# Side-chain replacements in a minibinder against an Oenococcus oeni head-tail connector protein

The starting design was an 89-residue minibinder, modelled with helices 1, 4 and 5 against a mostly helical surface of the head-tail connector protein from Oenococcus oeni. All structures and binding effects described here were predicted by computation, and none was measured.

Target sequence: MADDSAVTPVAPVTPAIMQDYLKVEADESVLQDLITTSEIETQNAINSDIPLTVYRTYSVFNQAVKTLVDFLYFSRGDQSDQKVAYPLSYQFLLNNLRWKVLNDYII

Starting binder: SSEEEVRRLQREVLEKFRRLINDPEFMEFLKQRMPDKAAMLKEVAERGPEVSDEEMDRIVDALLGGDLAFVRLAQKFKQRKAEEERRRQ

A model of the two together, with the target as the first chain:
């Protein structure tokens, strides 16, 4: 078990996981749309040629996705003229992930 | 801490990149496919320790984060070396 922890797939983020994480009973289709958006946004922020199946093997990716879904879910009704910057917690997770992916997968 | 982990990863990536651009096999592979990149990286390798980690970070970001062709080439070279190692086993 410990030998596989760095590369062992973690459970992907699901609407059920997000319902429990957020303590809401939001529609699963709404949560799935936010999950999909967050995964693609995170992938595009690093390298869109690396498939989501690779990103999902990183626990920090799944945590970043949960963090971004949390942010988007509670701000989805805010239609201000300017977008609010993503949370610093997301940005730190994203930076960690970028260096992991570069180190493990690119070089 | 998370910050310490990122710094460790950064050092590992920079060390790997420095070794890569000093690898004659990689540089020949690169020269045949992206000669402008090979010329630039040859100069970087010749400067050696005169290239600060900050400057190297910018080069790595531009190539590994922003140049799809370079990324694919680096991945292909890595795969080739891994396959060669398996064949020797």
């Amino acid at each position: 078990m410990a030998d596989d922890s760095a590369v062992t797939p973690v459970a992907p983020v699901t609407p059920a996981i997000m319902q429990d994480y957020l303590k809401v009973e939001a529609d699963e289709s709404v949560l799935q749309d936010l999950i999909t958006t967050s995964e693609i946004e995170t992938q595009n922020a690093i390298n869109s040629d690396i498939p989501l199946t690779v990103y999902r093997t990183y626990s920090v990716f799944n945590q970043a996705v949960k963090t971004l879904v949390d942010f988007l879910y509670f701000s989805r009704g805010d239609q201000s003229d300017q977008k609010v910057a993503y949370p610093l917690s997301y940005q730190f997770l994203l930076n960690n992930l970028r260096w992991k992916v570069l180190n493990d997968y690119i070089i | 801490s998370s910050e310490e982990e990122v710094r460790r990863l950064q050092r590992e990536v920079l060390e790997k990149f420095r070794r890569l651009i000093n690898d004659p096999e990689f540089m020949e592979f690169l020269k045949q496919r992206m000669p402008d990149k090979a010329a630039m990286l040859k100069e970087v390798a010749e400067r050696g320790p005169e290239v600060s980690d900050e400057e190297m970070d910018r080069i790595v970001d531009a190539l590994l984060g922003g140049d799809l062709a370079f990324v694919r080439l680096a991945q292909k070279f890595k795969q080739r070396k891994a396959e060669e190692e398996r064949r020797r086993q």

Binder helix 1 ran along target N96, W99, K100, L102, N103 and I107. Helix 4 met target L102, while helix 5 reached target I106 and a loop bearing D49. Each candidate made replacements in the best binder so far, the incumbent, and was judged against it.

Candidate 1. F17Y added a hydroxyl to a helix 1 ring that rested on target I107. The predicted loss was large. No reliable binding arrangement emerged, suggesting that this nonpolar site had little tolerance for a polar group.

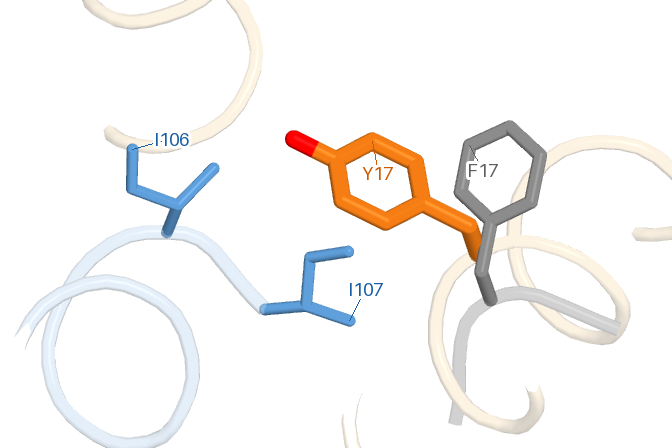
F17Y is shown with the old side chain gray, the new one orange, and target I106 and I107 blue. The close-ups each come from a single predicted structure, whose polar contacts are dashed; a bond that most other predictions lack is treated as absent in the text.

Candidate 2. G65V replaced a helix 4 glycine that only grazed target R98. A predicted gain made this the incumbent. Valine lay against target R98 and L102, probably filling space that glycine had left empty.

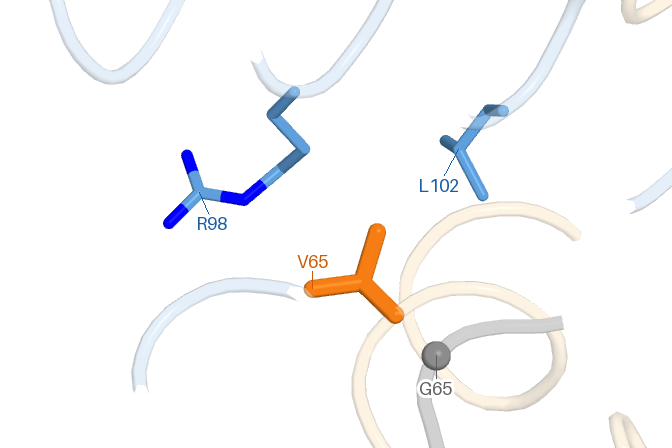
G65V is shown beside target R98 and L102.

Candidate 3. Q10L changed a helix 1 glutamine lying against target W99. The result was a predicted loss. Leucine still met W99, but binder V13 and L64 lost contact with target L102 and I107, respectively, so neighboring packing may have suffered.

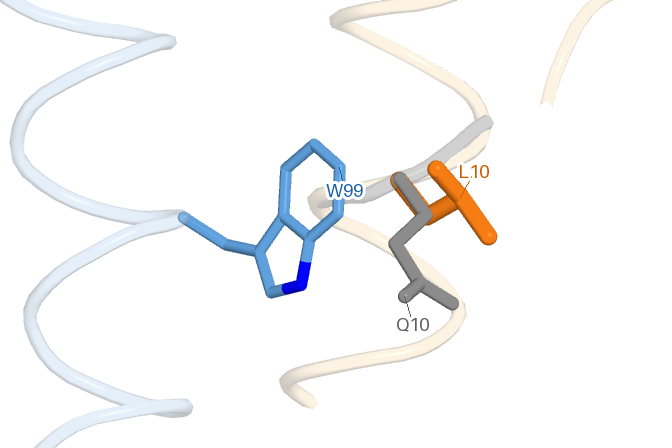
Q10L appears with target W99.

Candidate 4. V6N put an amide where a helix 1 valine had touched target N96. A large predicted loss followed. Asparagine formed a hydrogen bond to N96, while binder E12 lost its bond to target N103. The new bond perhaps failed to repay the cost of drawing a polar group out of water.

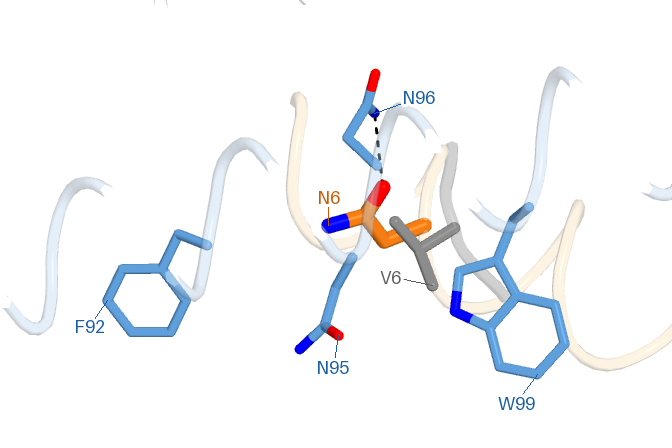
V6N is drawn with target F92, N95, N96 and W99.

Candidate 5. R72M+K78H altered two helix 5 residues, an arginine salt-bridged to target D49 and a lysine touching target I107. The pair produced a large predicted loss. The binder could not be placed with confidence; removing the charge pair was a plausible cause, but the two effects were not separated.

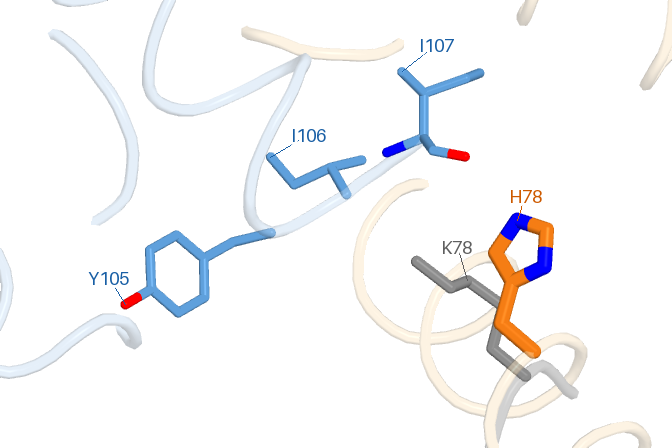
K78H is shown near target Y105, I106 and I107.

Candidate 6. F17H exchanged the phenylalanine on target I107 for a smaller, more polar ring. The prediction was a large loss, with no dependable model of the complex. Together with the tyrosine result, this suggested that the position needed a nonpolar side chain and that aromaticity was insufficient.

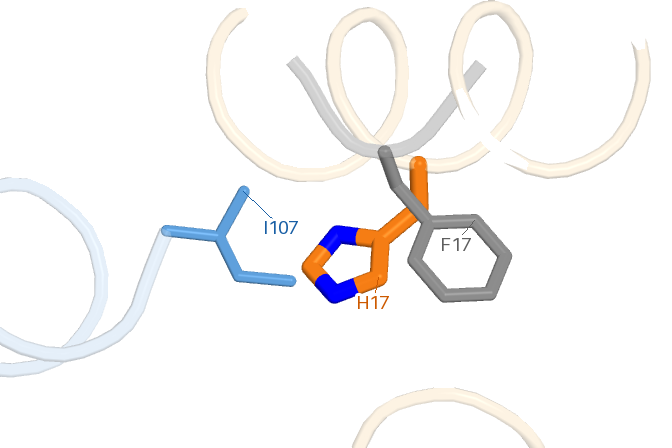
F17H appears beside target I107.

Candidate 7. V65E introduced a carboxylate where valine contacted target R98 and L102. It brought a large predicted loss and left the binding geometry uncertain. Despite the nearby arginine, burying a charge against L102 was probably costly.

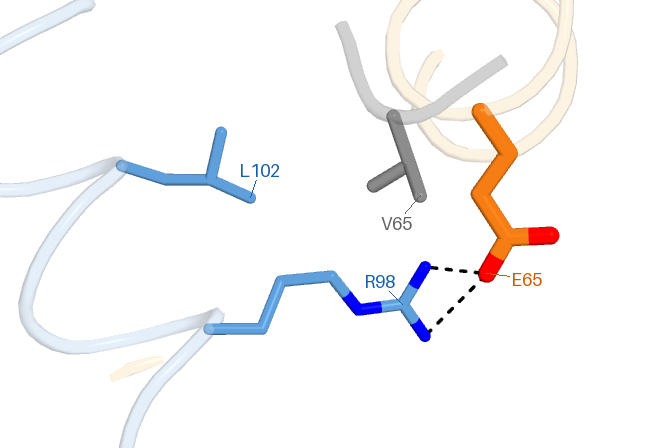
V65E is drawn with target R98 and L102.

Candidate 8. K16R replaced a helix 1 lysine that touched target I107 and hydrogen-bonded to both the backbone and side chain of target N103. Predicted binding was essentially unchanged, and lysine stayed. Arginine reproduced these interactions, as might be expected of another long, positively charged donor.

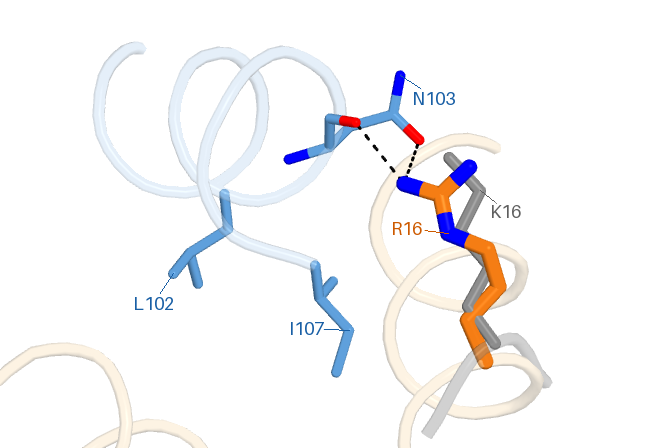
K16R is shown with target L102, N103 and I107.

Candidate 9. Q75M changed a helix 5 glutamine hydrogen-bonded to the backbone of target Y105. It yielded a predicted gain and joined G65V in the incumbent. Methionine settled against target I50 and I106, where flexible, nonpolar packing apparently outweighed the hydrogen bond.

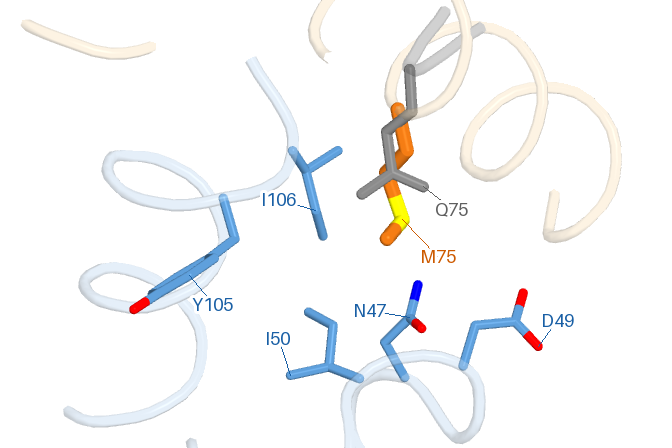
Q75M appears among target N47, D49, I50, Y105 and I106.

Candidate 10. L9N replaced a helix 1 leucine in contact with target W99, K100 and N103. The prediction hardly moved, so the incumbent stood. Asparagine still touched W99 and K100 and hydrogen-bonded to N103, possibly offsetting its smaller nonpolar surface.

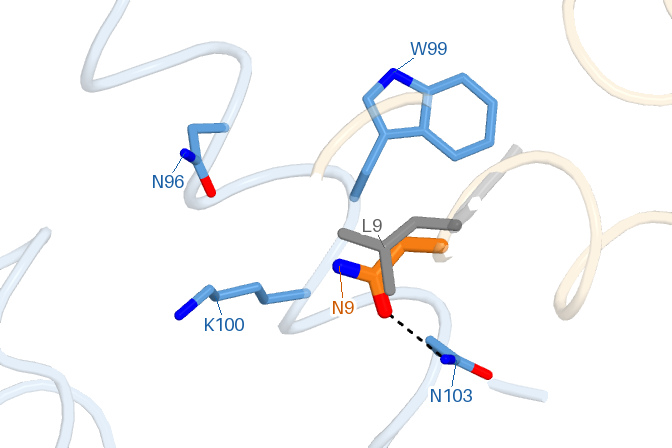
L9N is drawn with target N96, W99, K100 and N103.

Candidate 11. K16L substituted leucine for the lysine that bonded to target N103 and leaned on I107. The predicted loss was large, and no convincing placement was found. Leucine's side chain cannot donate hydrogen bonds, which likely explained why it fared so differently from arginine.

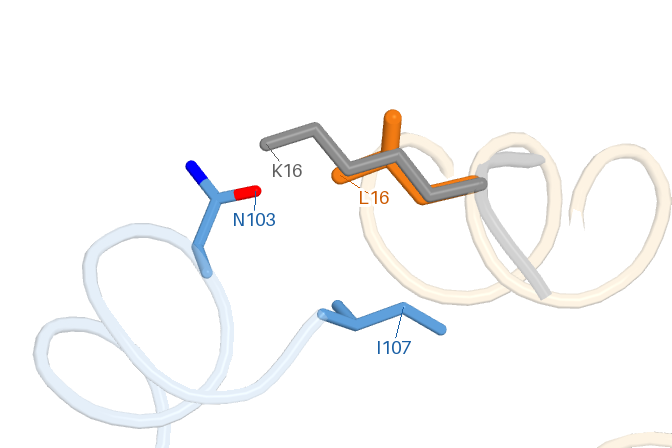
K16L is overlaid on the earlier design's pose, beside target N103 and I107.

Candidate 12. E83A shortened a helix 5 glutamate with no consistent target contact. The predicted effect was neutral, and the replacement was not kept. Alanine also made no lasting contact, as expected outside the interface.

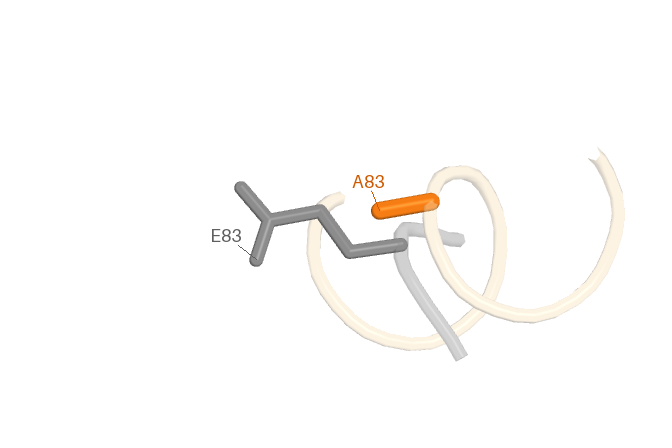
E83A is shown with no target residue near enough to draw.

Candidate 13. L9N+D61L changed the leucine on target W99, K100 and N103, along with a helix 4 aspartate that only brushed W99. The pair gave a predicted gain, and both were carried forward. Binder N9 again bonded to N103, and L61 lay against W99. Because L9N alone had been neutral in the same incumbent, the benefit probably came from L61 covering the tryptophan.

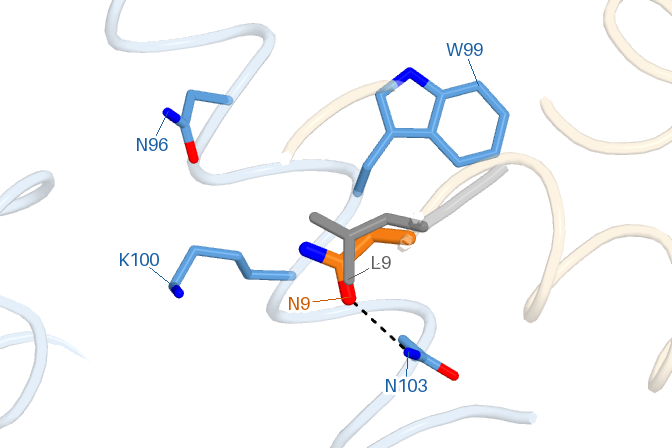
L9N appears beside target N96, W99, K100 and N103.

Candidate 14. E12L replaced a helix 1 glutamate hydrogen-bonded to target N103. Predicted binding stayed level, and glutamate was retained. Leucine rested against N103 instead, suggesting that packing could stand in for this particular bond.

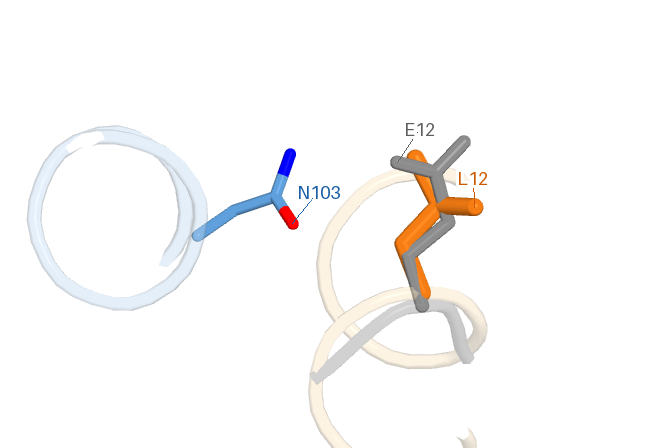
E12L is drawn with target N103.

Candidate 15. K16T+R72Q replaced the lysine on target N103 and I107 and the arginine paired with target D49. Together they caused a large predicted loss. Threonine kept the I107 contact without the N103 bonds, and glutamine reduced the salt bridge to a hydrogen bond. Either change, or both, could have been responsible.

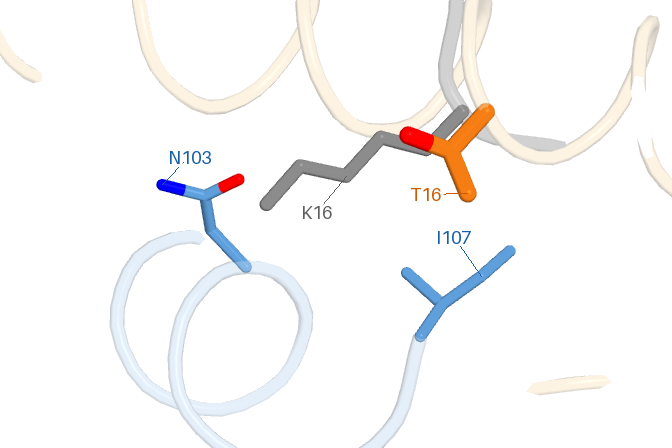
K16T is shown near target N103 and I107.

Candidate 16. D57V changed a helix 4 aspartate that scarcely reached target W99. The outcome was a predicted gain and a new incumbent. Valine packed against the tryptophan, whose broad ring presumably suited a hydrocarbon neighbor better than a carboxylate.

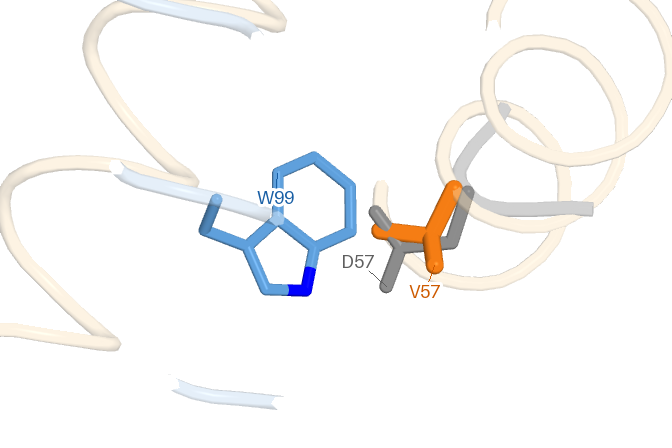
D57V appears with target W99.

Candidate 17. Q10F+R72N replaced the glutamine on target W99 and the arginine salt-bridged to target D49. A large loss was predicted. Phenylalanine maintained contact with W99, whereas asparagine only skimmed target N47 and D49. The missing salt bridge may have mattered, but a nonpolar residue at binder position 10 had also been unfavorable alone.

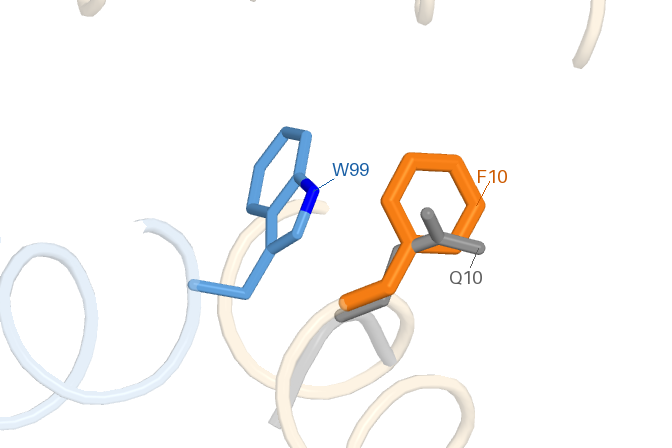
Q10F is drawn beside target W99.

Candidate 18. N9D+L61D changed the asparagine that bonded to target N103 and touched W99 and K100, plus the leucine on W99. This gave a predicted loss. Binder D9 gained a salt bridge to K100, but D61 left W99 and merely grazed target R98. The lost packing may have outweighed the new charge pair, although N9D was not tried alone.

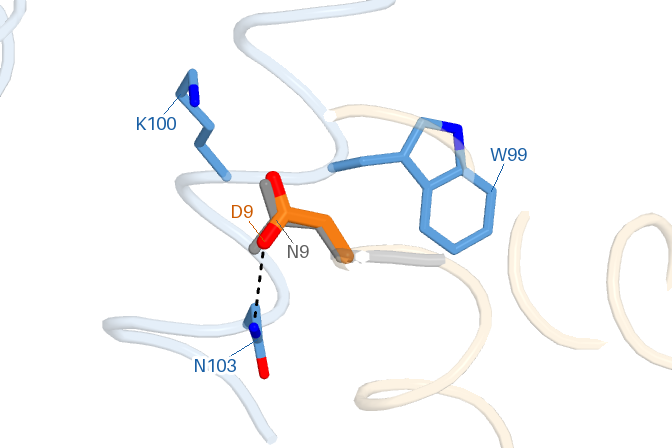
N9D is shown with target W99, K100 and N103.

Candidate 19. V60I+V65Q replaced two helix 4 valines, the first touching target W99 and the second target I46, R98 and L102. A predicted loss left the incumbent in place. Isoleucine held no stable contact and glutamine hardly reached R98, so poorer packing at either position could have contributed.

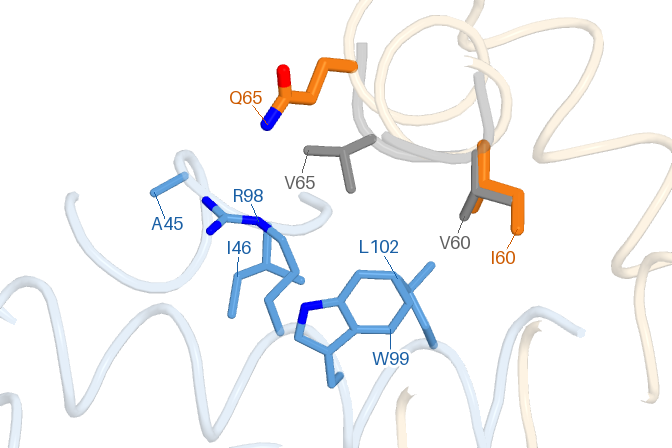
V60I+V65Q appears with target A45, I46, R98, W99 and L102.

The best design overall was candidate 16, which carried L9N+D57V+D61L+G65V+Q75M and showed a large predicted gain over the start, with a confidently modelled interface.

Final binder: SSEEEVRRNQREVLEKFRRLINDPEFMEFLKQRMPDKAAMLKEVAERGPEVSDEEMVRIVLALLVGDLAFVRLAMKFKQRKAEEERRRQ

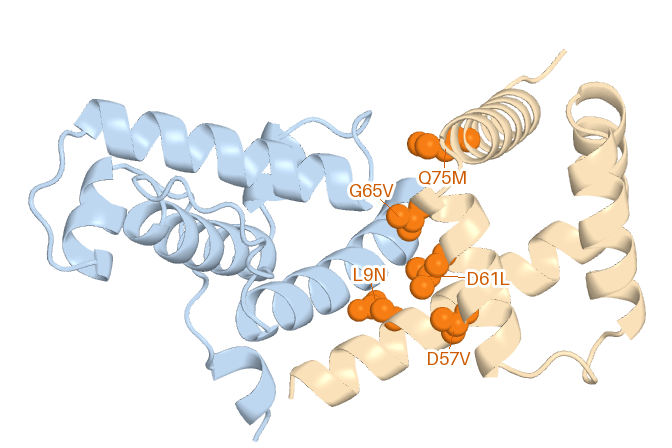
The final complex is shown with the target pale blue, the binder pale orange, and side chains differing from the start as orange spheres.

The predictions favored a nonpolar face on binder helix 4, with V57, V60 and L61 covering target W99, and L64 and V65 meeting target L102. Acidic residues at binder positions 57, 61 and 65 were best avoided. On helix 1, they favored V6 against target N96, Q10 against W99 and F17 against I107, with V13 packed along the same surface. Polar replacements at 6 and 17 were costly, yet so was leucine at 10, so added hydrophobicity was no general remedy. Positions 9 and 12 accepted either leucine or a suitable polar residue.

The predictions also favored a long, positive hydrogen-bond donor at binder position 16, either lysine or arginine, facing target N103. On helix 5, methionine was preferred to glutamine at 75, although its contacts did not persist in the final model. Keeping binder R72 paired with target D49 appeared prudent, with the caution that this arginine was only ever replaced alongside another residue.